# Fitting a nanobody to a peptidase A2 domain surface

How can one binder cover greasy side chains while satisfying the charges and backbone groups beside them? That is the problem at this site on the peptidase A2 domain-containing protein of Candidatus Hakubella thermalkaliphila. All structures and binding outcomes here are computational estimates, and none has been measured.

Target sequence: MIRFPYLRIGNDSYPVIPIRLYGPDGNVLTRALLDSGARISLFQADLAQAIGVDVESGEPIYLEGIGGRILGYTHTLTYEINGHTFIGRIAFSRELLISFNLPGRHGFFENFAVVFDESRQEIRLLTE

Starting nanobody: QVQLQESGGGLVQPGGSLRLSCAASGSTSSIQFMGWYRQPPGKQREWVATILDSGKESYADSVKGRFAISRDNAKNTVYLQMNDLKPEDTAVYYCNALVGFLISWGQGTQVTVSS

Numbering is sequential along each chain, with no antibody scheme applied. Every replacement is in the binder, and each mutant is compared with the reference, the best design so far.

## L98D, G100S and I103V

In CDR3, Leu98 rests on target Leu47, Gly100 grazes target Arg31, and Ile103 meets target Gln44. What does replacing all three do?

Prediction: The modelled interaction gets much weaker. No reliable pose emerges, but Asp98 might repel target Asp46.

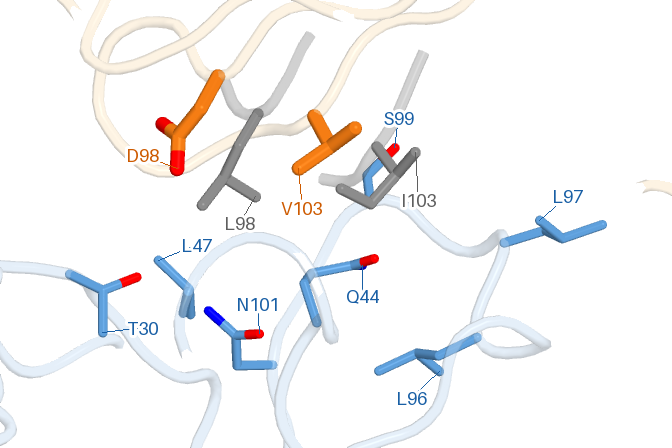
I103V and L98D, with old side chains gray and new ones orange, near target Gln44, Leu47 and Leu97 in blue. Here and below, any dashes link polar atoms that lie close in one sampled model; the discussion ignores those that don't recur across predictions.

## L52Y and L98A

Leu52 in CDR2 lies against target Val28 and Ala50, and Leu98 against target Leu47. What if the first grows and the second shrinks?

Prediction: This mutant comes out far behind. Its placement is uncertain, so crowding at binder position 52 is only a possibility.

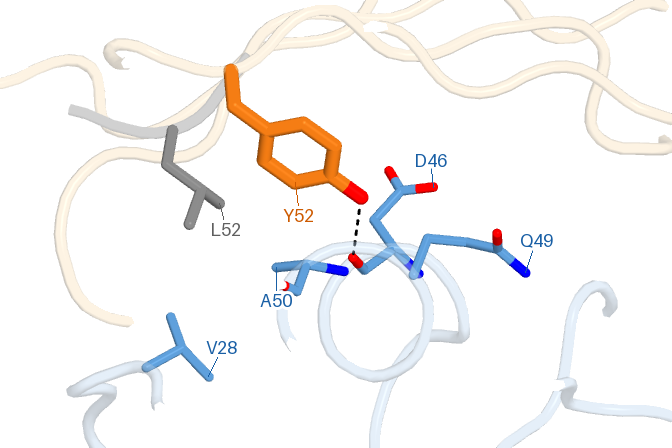
L52Y beside target Val28, Asp46 and Ala50.

## N96D and F101K

Binder Asn96 skims target Asp46, while Phe101 nestles among target Leu7, Ile9, Tyr14, Val16, Leu33 and Phe100. How do charges fare here?

Prediction: They are expected to hurt badly. No dependable complex forms in the model, plausibly because burying lysine among hydrophobic residues and pairing two acids are both costly.

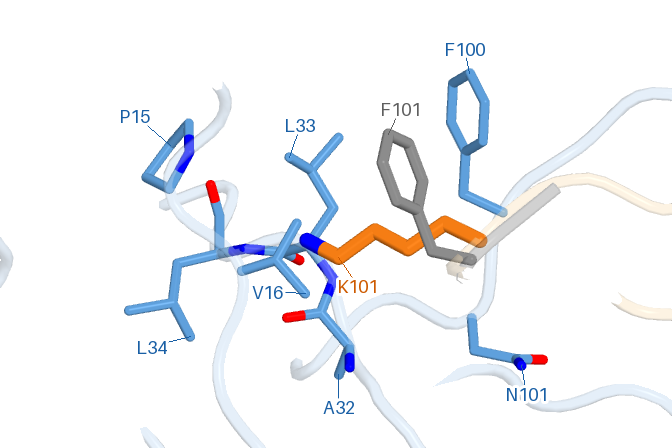
F101K, overlaid on the reference pose, near target Val16, Leu33 and Phe100.

## F33Y and S58N

Phe33 in CDR1 covers target Gln44, Asp46 and Leu47; Ser58 in CDR2 brushes target Gln49 and Ala50. What follows from enlarging both?

Prediction: Predicted binding is much weaker. Without a trustworthy pose, the cause stays open.

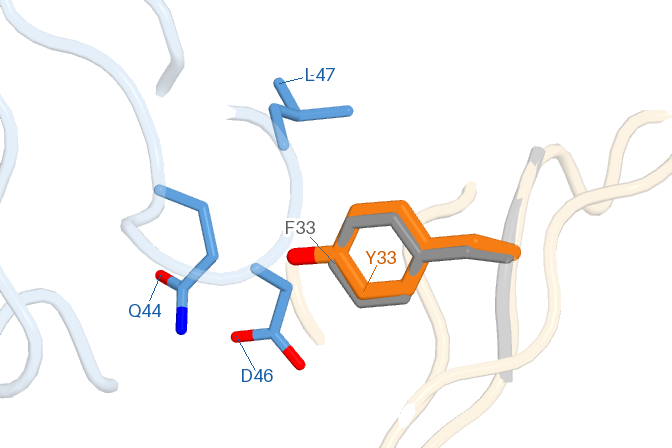
F33Y, overlaid on the reference pose, near target Gln44, Asp46 and Leu47.

## K56S and F101Y

Binder Lys56 hydrogen-bonds to the target backbone at Asp25 and Ala50, and binder Phe101 occupies the hydrophobic patch. What do serine and tyrosine change?

Prediction: The pair is predicted to be very damaging. The pose is unresolved; lost backbone bonds or a buried hydroxyl could be responsible.

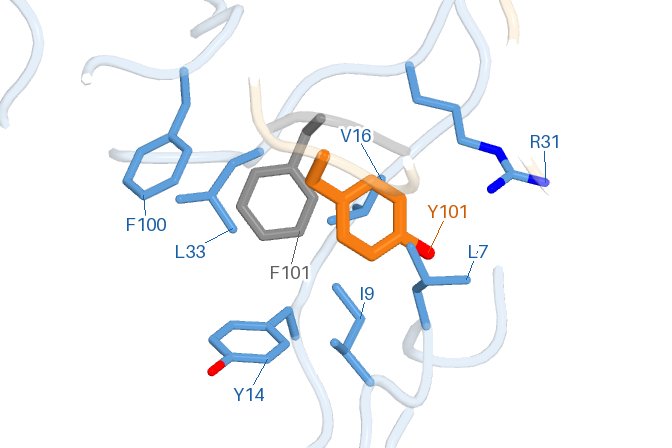
F101Y, overlaid on the reference pose, among target Tyr14, Val16 and Leu33.

## S30D and Q32E

In CDR1, Ser30 grazes target Arg31, while Gln32 hydrogen-bonds to target Thr30 and the backbone of target Leu29 and Arg31. What if both become acidic?

Prediction: The modelled interaction gets stronger, making this the reference. Glu32 keeps the Thr30 bond and forms a salt bridge with Arg31, which Asp30 only brushes. Binder Ile103 also gains contact with target Leu97. Complementary charge probably contributes.

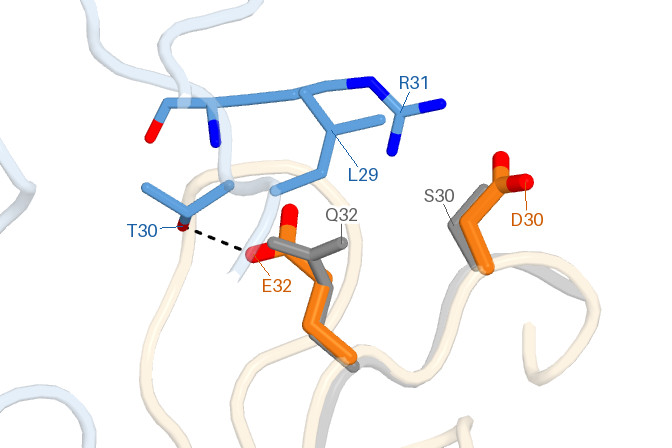
Q32E and S30D beside target Leu29, Thr30 and Arg31.

## F33L, T50N and F101V

Binder Phe33 covers target Gln44, Asp46 and Leu47, binder Thr50 skims that aspartate, and binder Phe101 fills the hydrophobic patch. How does this trio fare?

Prediction: It comes out behind. Asn50 bonds to the backbone of target Asp46, but Leu33 keeps only Asp46, and Val101 reaches only target Val16 and Arg31. Lost aromatic packing likely outweighs the new bond.

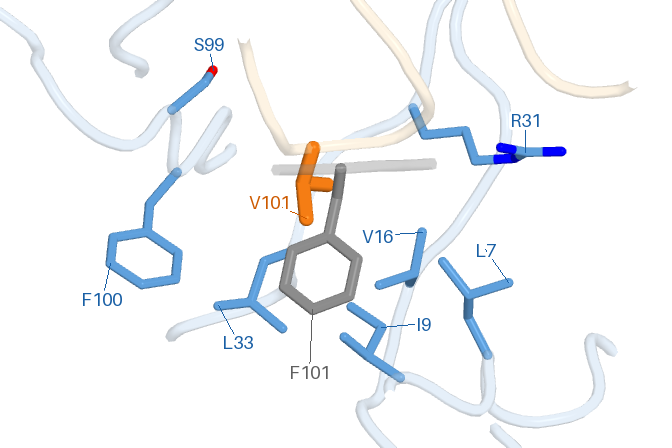
F101V near target Val16, Arg31 and Leu33.

## S58A, L98K and I103L

Binder Ser58 brushes target Gln49 and Ala50, Leu98 now only grazes target Thr30, Leu47 and Asn101, and Ile103 contacts target Gln44, Leu97 and Ile98. What do these replacements bring?

Prediction: Predicted binding is stronger, and all three carry forward. Lys98 hydrogen-bonds to target Thr30 and the Arg31 backbone, while Leu103 pairs backbones with target Leu97. These bonds seem to outweigh the loss of binder Glu32's salt bridge.

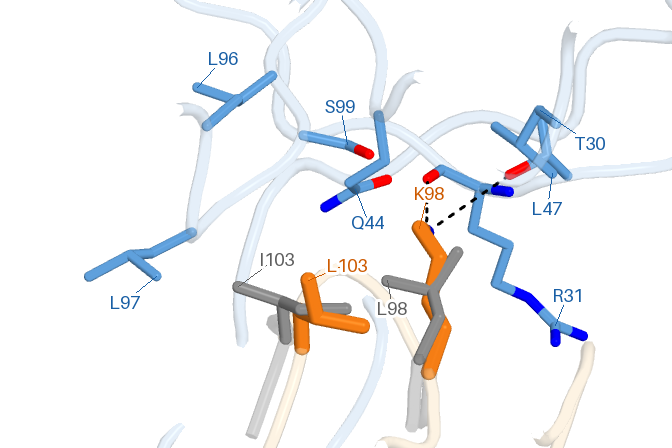
I103L and L98K near target Thr30, Arg31, Gln44 and Leu97.

## E57I and G100Y

Binder Glu57 has no lasting target contact, and Gly100 hardly reaches target Leu7 and Arg31. What happens with isoleucine and tyrosine?

Prediction: The pair is expected to help and joins the reference. Tyr100 lies against target Leu7 and Ile9, and binder Lys98 adds a bond to target Gln44. Ile57 finds no steady partner, so the ring is the likelier contributor.

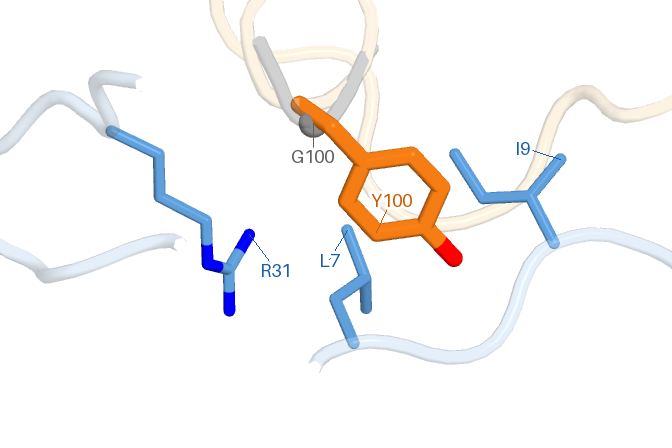
G100Y beside target Leu7, Ile9 and Arg31.

## I57K, K98Q and Y100G

Binder Ile57 is unengaged, Lys98 bonds to target Thr30, Arg31, Gln44 and Ser99, and Tyr100 covers target Leu7 and Ile9. What does exchanging them do?

Prediction: The mutant falls far behind. Gln98 makes none of those bonds and Gly100 merely grazes Ile9, so both losses probably matter.

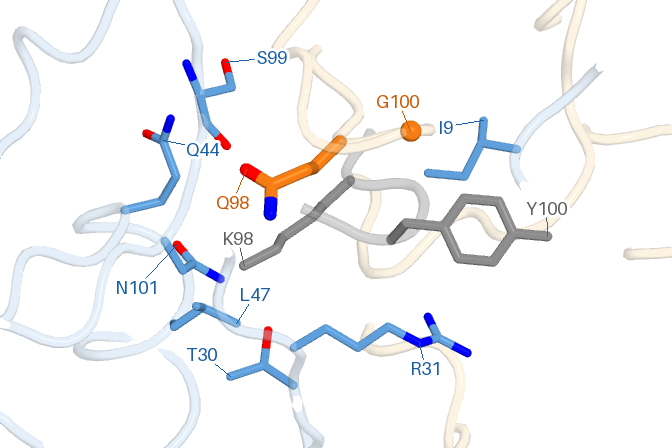
K98Q and Y100G near target Ile9, Thr30, Gln44 and Ser99.

## K98L and L102T

Binder Lys98 holds that polar network, and Leu102 leans on target Ile98. How do leucine and threonine compare?

Prediction: The modelled interaction gets weaker. Leucine's side chain cannot hydrogen-bond, and Thr102 has no steady contact. Binder Glu32 regains its salt bridge but loses other contacts, apparently leaving a net cost.

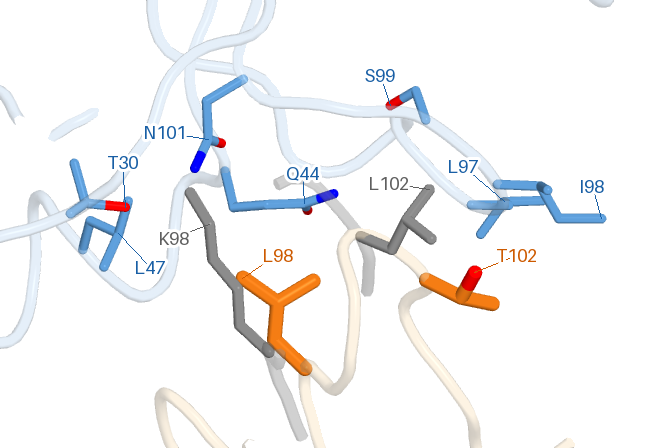
K98L and L102T near target Gln44, Ile98 and Ser99.

## F33D and A58R

Binder Phe33 sits on target Asp46 and Leu47, while Ala58 skims target Gln49 and Ala50. What do charges do along this helix?

Prediction: They are predicted to be highly damaging. No convincing pose remains; Asp33 may both sacrifice packing and repel Asp46.

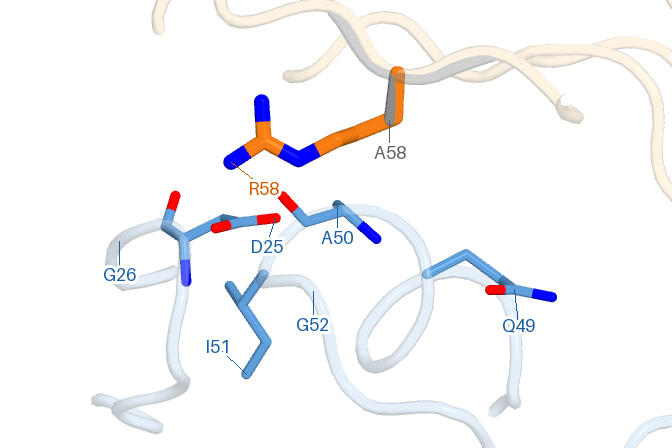
A58R, overlaid on the reference pose, near target Asp25, Gln49 and Ala50.

## Y100I, L102Q and L103F

Binder Tyr100 covers target Leu7 and Ile9, Leu102 meets target Ile98, and Leu103 holds target Gln44 and Leu97. How does reshaping this stretch turn out?

Prediction: Predicted binding is weaker. Ile100 trades Leu7 for target Arg31, Gln102 only brushes target Ser99, and Phe103 loses Leu97. Binder Lys98 also sheds hydrogen bonds, suggesting that the loop sits differently.

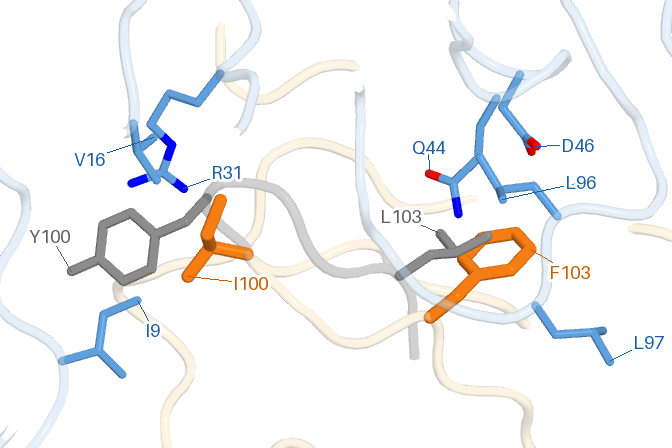
Y100I and L103F near target Ile9, Arg31, Gln44 and Leu97.

## E32N and L52D

Binder Glu32 bonds to target Thr30 and the Arg31 backbone, and Leu52 touches target Val28 and Ala50. What about short polar side chains?

Prediction: These are expected to hurt greatly. The geometry is uncertain, but aspartate probably suits those nonpolar neighbors poorly.

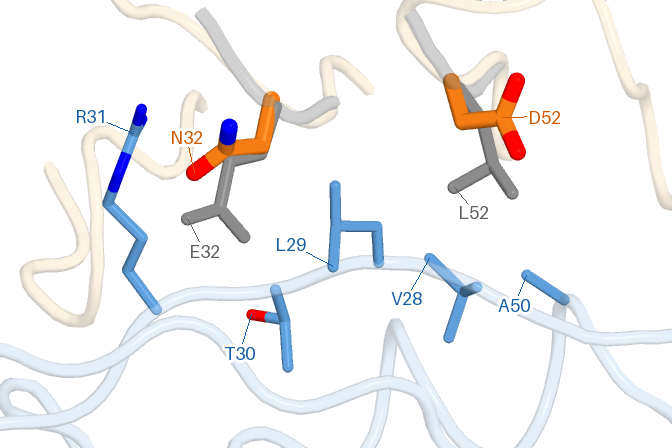
E32N and L52D, overlaid on the reference pose, near target Val28, Thr30 and Ala50.

## F33Y, L52F and L103R

Binder Phe33 contacts target Asp46 and Leu47, Leu52 meets target Val28 and Ala50, and Leu103 holds target Gln44 and Leu97. What does extra bulk do?

Prediction: The mutant comes out far behind. Tyr33 and Arg103 bond to Gln44, Arg103 forms a salt bridge with Asp46, and Phe52 packs more widely. Those gains leave the result poorly explained, though losing the backbone bonds to target Leu97 and Arg31 may contribute.

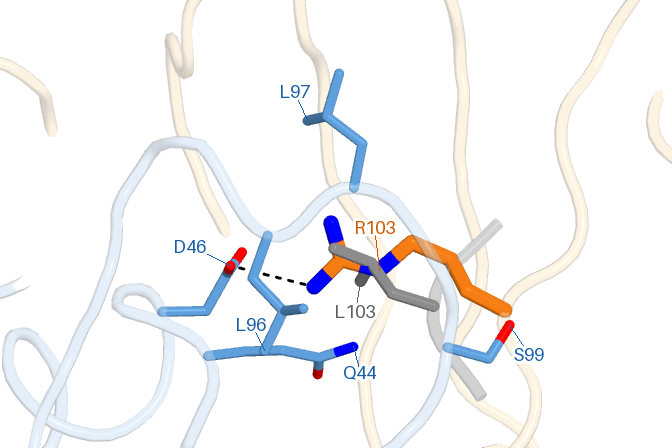
L103R beside target Gln44, Asp46 and Leu97.

## E32Y and L52D

Binder Glu32 engages target Thr30 and Arg31, while Leu52 covers target Val28 and Ala50. What if a ring accompanies the aspartate?

Prediction: The modelled interaction gets far weaker. Tyr32 preserves the glutamate's bonds, but Asp52 scarcely reaches Val28, and binder Lys98 swaps Thr30 and Arg31 for target Asp46. Lost packing and a rearranged network are plausible causes.

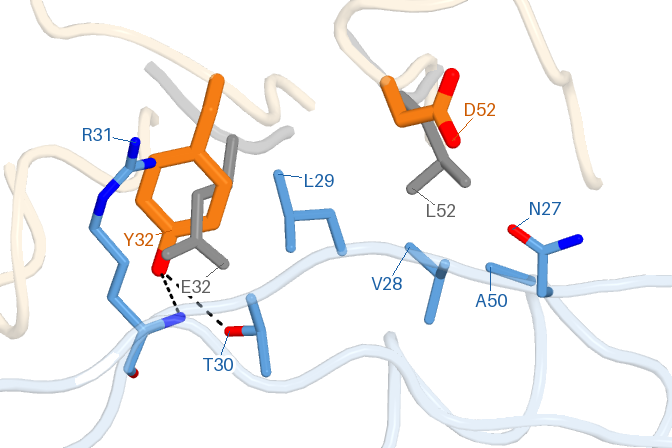
E32Y and L52D near target Val28, Thr30, Arg31 and Ala50.

## A58R, L102M and L103E

Binder Ala58 grazes target Gln49 and Ala50, Leu102 touches target Ile98, and Leu103 holds target Gln44 and Leu97. How do longer side chains fare?

Prediction: Predicted binding is much weaker. No credible pose is found, although Glu103 might repel target Asp46.

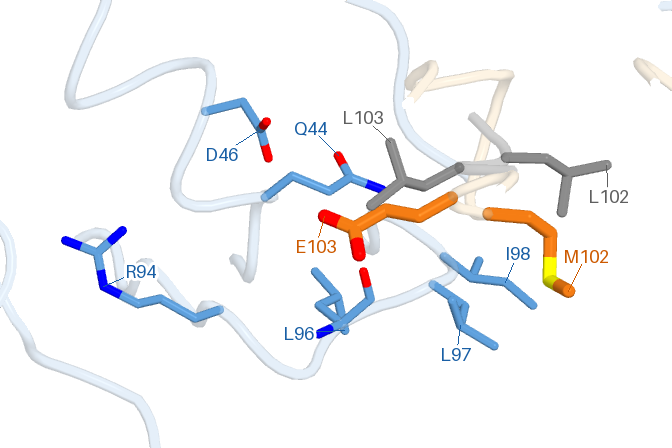
L103E and L102M, overlaid on the reference pose, near target Asp46, Leu97 and Ile98.

## Which design leads overall?

The best design carries S30D, Q32E, E57I, S58A, L98K, G100Y and I103L. It comes out far ahead of the start in the prediction, with a confidently modelled interface.

Final sequence: QVQLQESGGGLVQPGGSLRLSCAASGSTSDIEFMGWYRQPPGKQREWVATILDSGKIAYADSVKGRFAISRDNAKNTVYLQMNDLKPEDTAVYYCNAKVYFLLSWGQGTQVTVSS

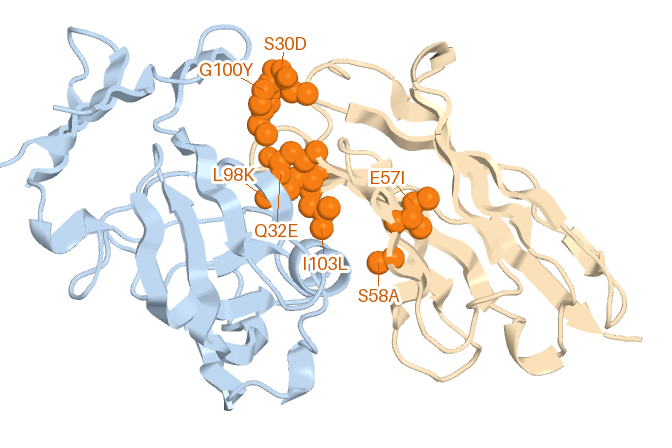
The final complex, with the target pale blue, the binder pale orange and side chains that differ from the start as orange spheres.

## What does this target want from a binder?

The predictions favor a CDR3 that combines hydrophobic cover with a hydrogen-bond donor. Binder Tyr100 and Phe101 cover the patch around target Leu7, Ile9 and Val16, while binder Leu102 and Leu103 lie along target Ile98 and Leu97. Binder Lys98 links target Thr30, Arg31, Gln44 and Ser99, a network that neither glutamine nor leucine reproduces.

Elsewhere, they favor Glu32 against target Thr30 and Arg31, Phe33 on the target helix, and Leu52 against target Val28 and Ala50. Binder Tyr37 and Asn96 supply hydrogen bonds to target Asp46.

They disfavor smaller or more polar substitutes for binder Phe33 and Phe101, and charged or aromatic ones at binder positions 52 and 103, even when new contacts appear. Because the replacements come in groups, each of these preferences remains an inference.